A helical minibinder against a bacterial DksA C4-type domain-containing protein

The surface covered on the target, a bacterial DksA C4-type domain-containing protein, had two parts. One was a helical stretch where acidic side chains surrounded a few uncharged ones. The other, nearer the C terminus, mixed charged and polar groups with alanine, methionine and phenylalanine. A 63-residue minibinder spanned both.

Target sequence: MALTKEKIKYFKEKLEEEKKKLESELGQVGQKNPDVPGDWEVSPAKFDVDTSEEGELSSAFEELENRNAIEDSLEERLLFVNKALEKIKEGKYGICSGDGKDHPIEFKRLEANPAAMECMRHASEKFTL

Starting binder sequence: SILERIRDRLRRERLNTKVIRRRFQERYGDSLAIRRIFQPILNHYQVLIDVVEILMREEAEAQ

The predicted pose of the binder on its target:
């Protein structure tokens, strides 16, 4: 039922590896805006949108929208990875409290998503990770 | 594989949902109501992605 120390170490290592990848990907997707400290934004300046054709400008705007959504998704994932690492420090990793009673998160769910905060049932009912 | 294609499609749809949410936020303001409409949809896609990833791991183990 409870995760062993060996399994918790395994998931901690995976979470730390993912954290490094996410931080690297956030740096690649956008530069930090020096006018908005601590904010990762996709910079349109490097897209070179000098084109005069309306179709090319519309495509450039759509690409910017997609890059913003990608950055949002990376930031969201990093938030949950950090929350999971904090739960490891607290000794609460792998525990779902969806009904106010603690119970284990399925091992298969943690293997697929080490940052899962709820079991499959409660995640489906609340539509949460 | 077919599972990879399904997962990639679900990821694309989740990304598109974020694009739509941002368009609503830009037009109508970022409000708690808009977040409450879109967050359950985003969470549902994530649960489906997690299920598909579980199935992919089981398929790989069976081979």
């Amino acid at each position: 039922m409870a995760l062993t120390k060996e399994k918790i170490k395994y998931f901690k290592e995976k979470l730390e590896e993912e954290k490094k990848k996410l931080e690297s990907e956030l740096g690649q997707v956008g530069q930090k805006n020096p006018d908005v400290p601590g904010d990762w934004e996709v910079s349109p300046a490097k897209f070179d949108v000098d084109t005069s054709e309306e179709g090319e400008l519309s495509s450039a705007f759509e690409e910017l929208e997609n890059r913003n959504a990608i950055e949002d998704s990376l930031e969201e994932r990093l938030l949950f990875v950090n929350k999971a690492l904090e739960k490891i420090k607290e000794g609460k990793y792998g525990i779902c409290s969806g009904d106010g009673k603690d119970h284990p998160i399925e091992f298969k769910r943690l293997e697929a998503n080490p940052a899962a905060m709820e079991c499959m049932r409660h995640a489906s009912e609340k539509f949460t990770l | 594989s077919i599972l990879e294609r399904i997962r990639d499609r679900l990821r694309r749809e989740r990304l598109n949902t974020k694009v739509i949410r941002r368009r609503f936020q830009e037009r109508y303001g970022d409000s708690l109501a808009i977040r409450r409409i879109f967050q359950p949809i985003l969470n549902h896609y994530q649960v489906l992605i997690d299920v598909v990833e579980i199935l992919m791991r089981e398929e790989a183990e069976a081979q």

All structures and outcomes described here were predicted by computation, and none was measured in an experiment.

The binder's first helix lay along the acidic stretch. Its R14, K18, R21 and R23 formed salt bridges among target E65, D72 and E76, while its L15, V19 and R22 supplied packing. On the second helix, binder H44 and V47 rested against target F127 and A123, and binder D50 and E58 paired with target R109 and K108. Each mutant was made from, and compared with, the best design so far, called the parent.

The predicted affinity of R22Q/V47L was severely compromised. In the parent, binder R22 lay against target N68, and binder V47 against target A123. Glutamine removed a positive charge near the acidic stretch, and leucine lengthened a nonpolar side chain. The mutant could not be placed reliably on the target, so its contacts were unknown.

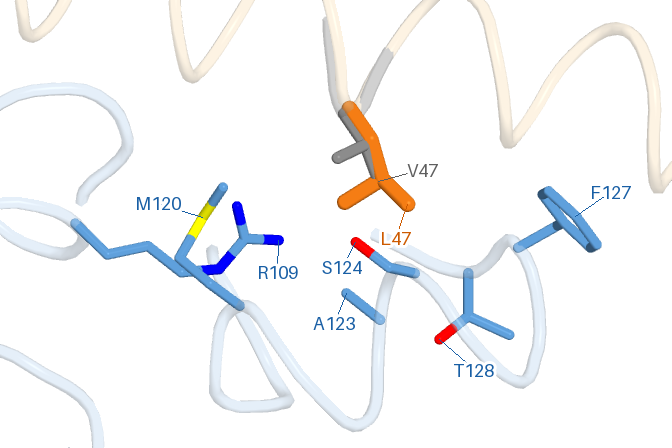
V47L overlaid on the parent's pose near target M120, A123, S124 and F127, with the old side chain gray, the new one orange and target residues blue. The close-ups each come from a single predicted structure, whose polar contacts are dashed; some don't hold up in repeat predictions, and the text doesn't count them.

The N16R/N43D mutant was modelled to engage the target far less strongly than the parent did. Binder N16, on the first helix, had no lasting contact, and N43, on the second, only grazed target K126. Both neutral amides became charged, but such sparse contacts did not explain the loss.

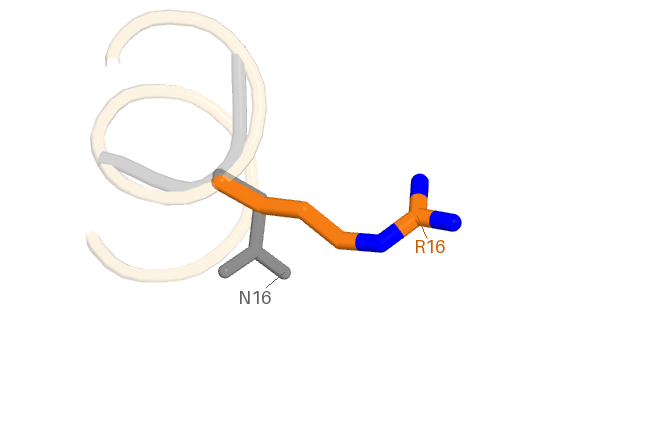
N16R overlaid on the parent's pose, with no target residue near enough to draw.

According to the prediction, Q46R/V51I bound far worse than the parent. On the binder's second helix, Q46 had no consistent partner and V51 just reached target M120. Either the added charge or the extra bulk may have disturbed the fit, although no dependable complex emerged to show how.

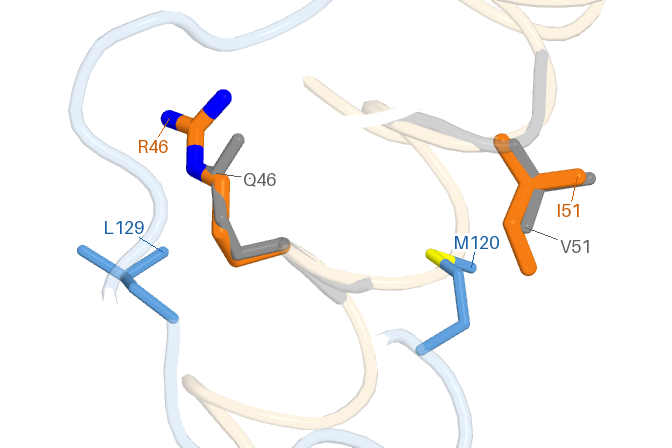
Q46R/V51I overlaid on the parent's pose, with target M120 and L129.

In the calculations, D50L/R57M appeared to compromise binding greatly. Binder D50 had formed a salt bridge with target R109 and a hydrogen bond to target N113, neither of which a leucine side chain can make. Binder R57 had leaned on target E111 and A112, close to the like charge of target K14. Losing the aspartate's polar contacts plausibly outweighed any repulsion that methionine relieved.

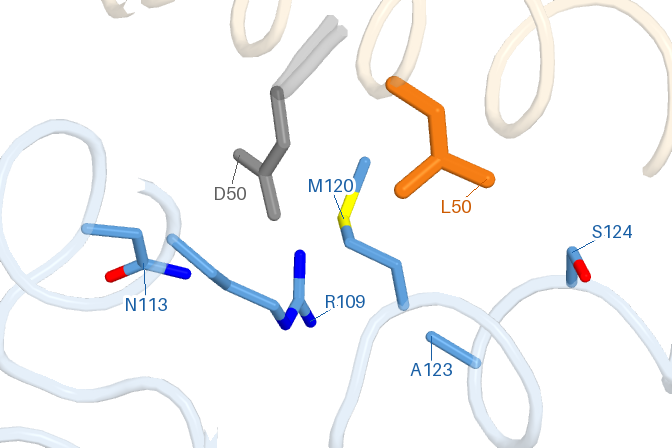
D50L with target R109, N113 and M120.

For R23K/Q39Y, the interface was predicted to bind much worse. Binder R23 had both packed against target E65 and paired with its charge, while binder Q39 had brushed target E76. Lysine kept the charge but lacked arginine's broad, flat end, and tyrosine put a large ring in place of an amide. Either change could have been responsible.

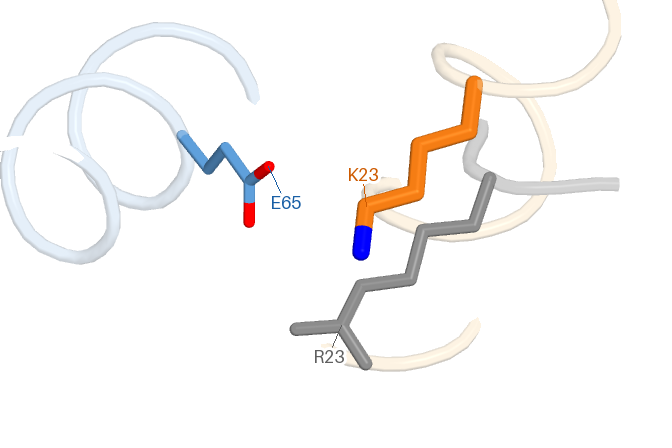
R23K with target E65.

The computed affinity of R22Q/E58S fell steeply. The mutations replaced the arginine lying against target N68 and removed the carboxylate paired with target K108. Both mutants containing R22Q had now fared badly, which cast suspicion on it, but the missing salt bridge offered an equally reasonable explanation here.

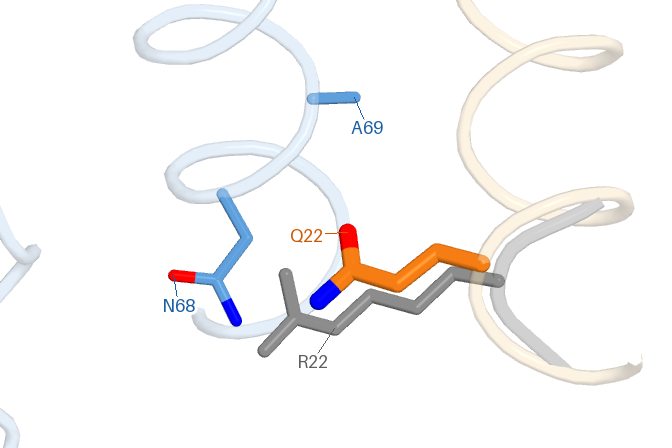
R22Q overlaid on the parent's pose, with target N68 and A69.

The Q39M/Q46W mutant was expected to engage the target far more weakly than the parent. Of these second-helix glutamines, Q39 made only glancing contact with target E76, and Q46 made no steady contact. Their more hydrophobic replacements yielded no well-defined complex, and the parent's contacts gave little clue why.

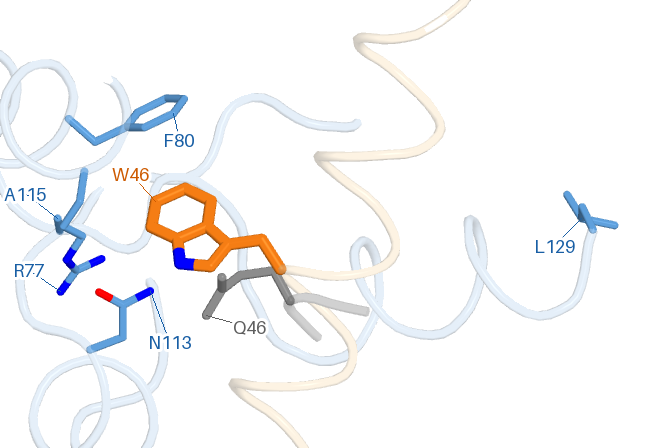
Q46W with target R77, F80, N113, A115 and L129.

By the prediction, Q39Y/H44V bound much worse than the parent. Binder H44 had rested on target F127, and the shorter, branched valine may have been unable to stand in for its ring. However, tyrosine again replaced the glutamine near target E76, so the loss could not be assigned to one position.

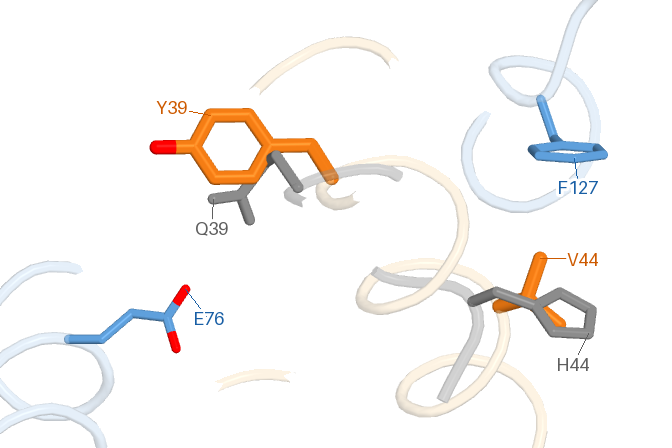
Q39Y/H44V with target E76 and F127.

K18R/E58A appeared to weaken modelled binding sharply. Binder K18 had bridged target D72 and E76 and donated a hydrogen bond to target S73. Arginine preserved that charge in a different shape, while alanine at binder position 58 gave up the pairing with target K108. This second setback involving E58 suggested that the glutamate mattered, without isolating it.

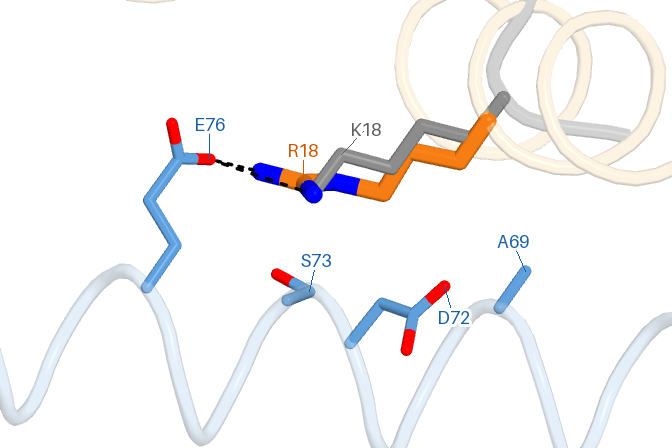
K18R with target A69, D72, S73 and E76.

With V51A/I54A, the computed interface bound far worse. Binder I54 had packed against target K108, and binder V51 had lightly touched target M120. Alanine suits a helix but offers little surface, so trimming both side chains probably removed useful nonpolar packing.

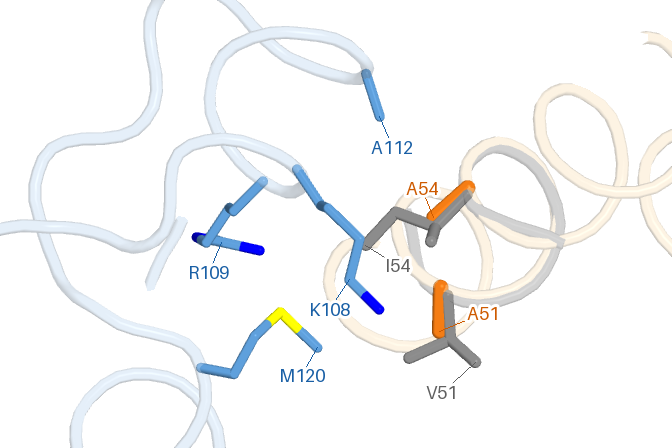
V51A/I54A overlaid on the parent's pose, with target K108, R109, A112 and M120.

Predicted affinity for N43D/H44F was heavily reduced. Binder N43, at the fringe of target K126, became acidic, and binder H44, against target F127, exchanged a polar ring for a nonpolar one. Two phenylalanines can pack well together, so the old contacts offered no clear explanation, and the new ones could not be established.

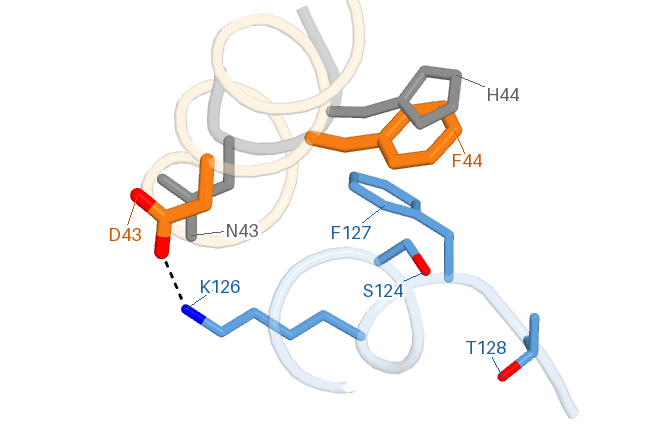
N43D/H44F with target S124, K126, F127 and T128.

In the model, E53D/E58K engaged the target much less strongly than the parent did. The first mutation shortened a binder side chain that scarcely reached target A112. The second reversed the charge facing target K108, probably turning attraction into repulsion. The starting design remained the parent, with no mutation yet retained.

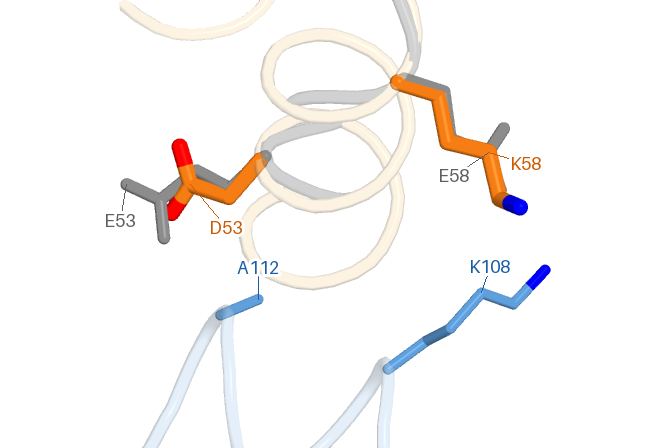
E53D/E58K overlaid on the parent's pose, with target K108 and A112.

According to the prediction, K18F/V47F bound far better than the parent. Binder F18 gave up the lysine's salt bridges and hydrogen bond and instead lay across target A69, D72, S73 and E76. Binder F47 reached target M120, A123, S124 and F127, where valine had met only A123. Elsewhere, binder R22 gained a salt bridge with target D72, binder Q39 a hydrogen bond to target E76, and binder I54 packing against target M120, while binder R57 ceased to pack against target E111.

The rings probably helped by burying more surface. Even an acidic helix exposes methyl and methylene groups, and salt bridges open to water often contribute little net energy. Neither mutation was tested alone, and both were carried forward in the new parent.

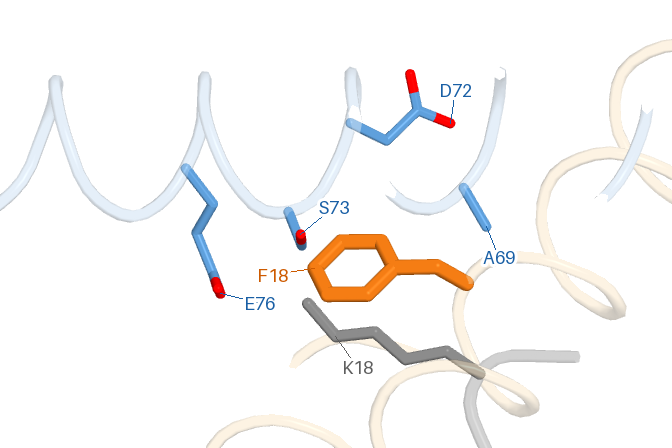
K18F with target A69, D72, S73 and E76.

In the calculations, R12Q/L15D appeared to impair binding severely. Binder R12 had no regular partner, but L15 had packed against target A69 and I70. Aspartate put a negative charge at this nonpolar spot within an acidic stretch, making it the likelier cause. Neither mutation was kept.

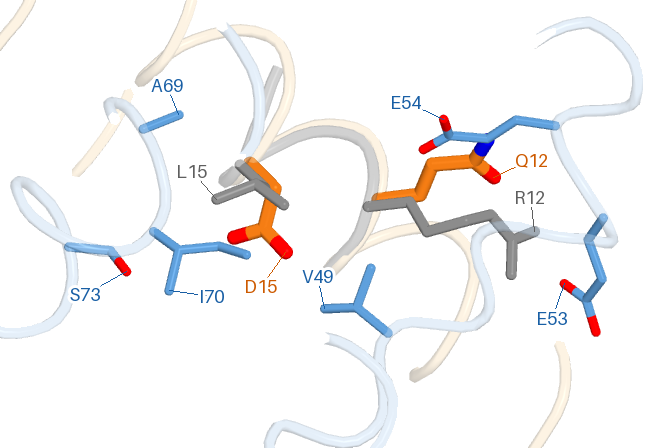
R12Q/L15D overlaid on the parent's pose, with target residues including A69, I70 and S73.

For H44T/E53L, the interface was predicted to bind far worse, and the parent stood. Threonine removed the ring that met target F127, while leucine removed a binder charge at the edge of target A112. Mutants with valine, phenylalanine or threonine at binder position 44 had all lost ground, suggesting a preference for histidine, although each carried a second mutation.

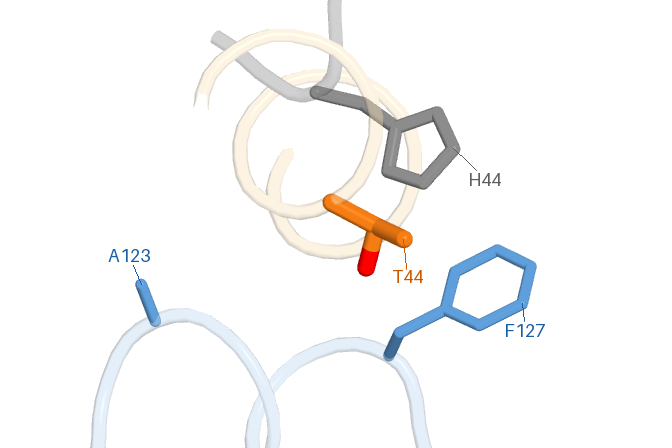
H44T with target A123 and F127.

The predicted affinity of N43D/R57N was improved, and both mutations were kept. Binder N43 had only skimmed target E76 and F127, whereas D43 packed against F127 despite lying near the like charge of E76. Binder R57 had hydrogen-bonded to the backbone of target E111, whereas N57 merely grazed target E111 and A112. The added packing may have helped, but the contacts did not fully explain the gain. N43D had also appeared in two rejected mutants, so its own contribution remained uncertain.

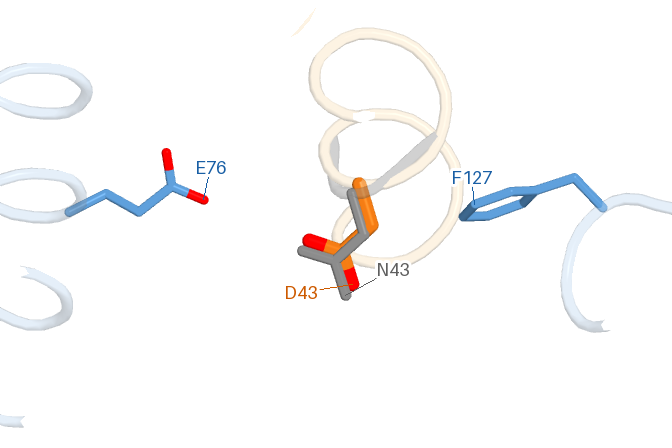
N43D with target E76 and F127.

The best design overall carried K18F/N43D/V47F/R57N and was predicted to bind far better than the starting binder.

Final binder sequence: SILERIRDRLRRERLNTFVIRRRFQERYGDSLAIRRIFQPILDHYQFLIDVVEILMNEEAEAQ

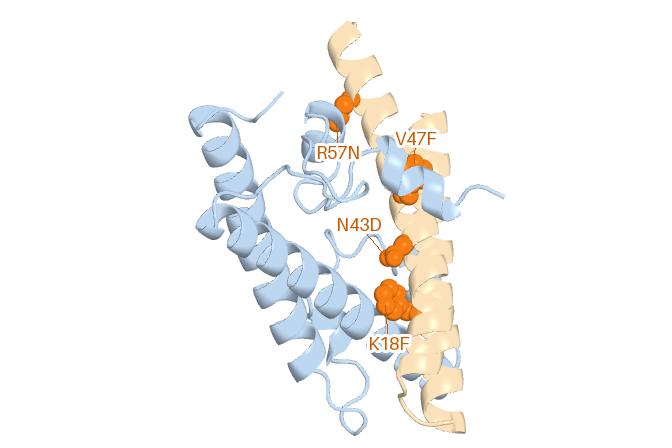
The whole final complex, with the target pale blue, the binder pale orange and side chains that differ from the start as orange spheres.

For this target, the predictions favored phenylalanine at binder positions 18 and 47 together, one lying on the acidic helix and the other on the patch around target M120 and F127. Around them, the favored binder kept nonpolar L15, V19 and I54, histidine at 44, and arginines at 14, 22 and 23 facing target E76, D72 and E65. Its Q39 hydrogen-bonded to target E76, its D50 engaged target R109 and N113, and its D43 and N57 were favored as a pair. Since every mutation came with a partner, the cautions were inferences: the predictions argued against a charge at binder position 15, trimming 51 and 54 together, replacing H44, and removing the acids at 50 or 58.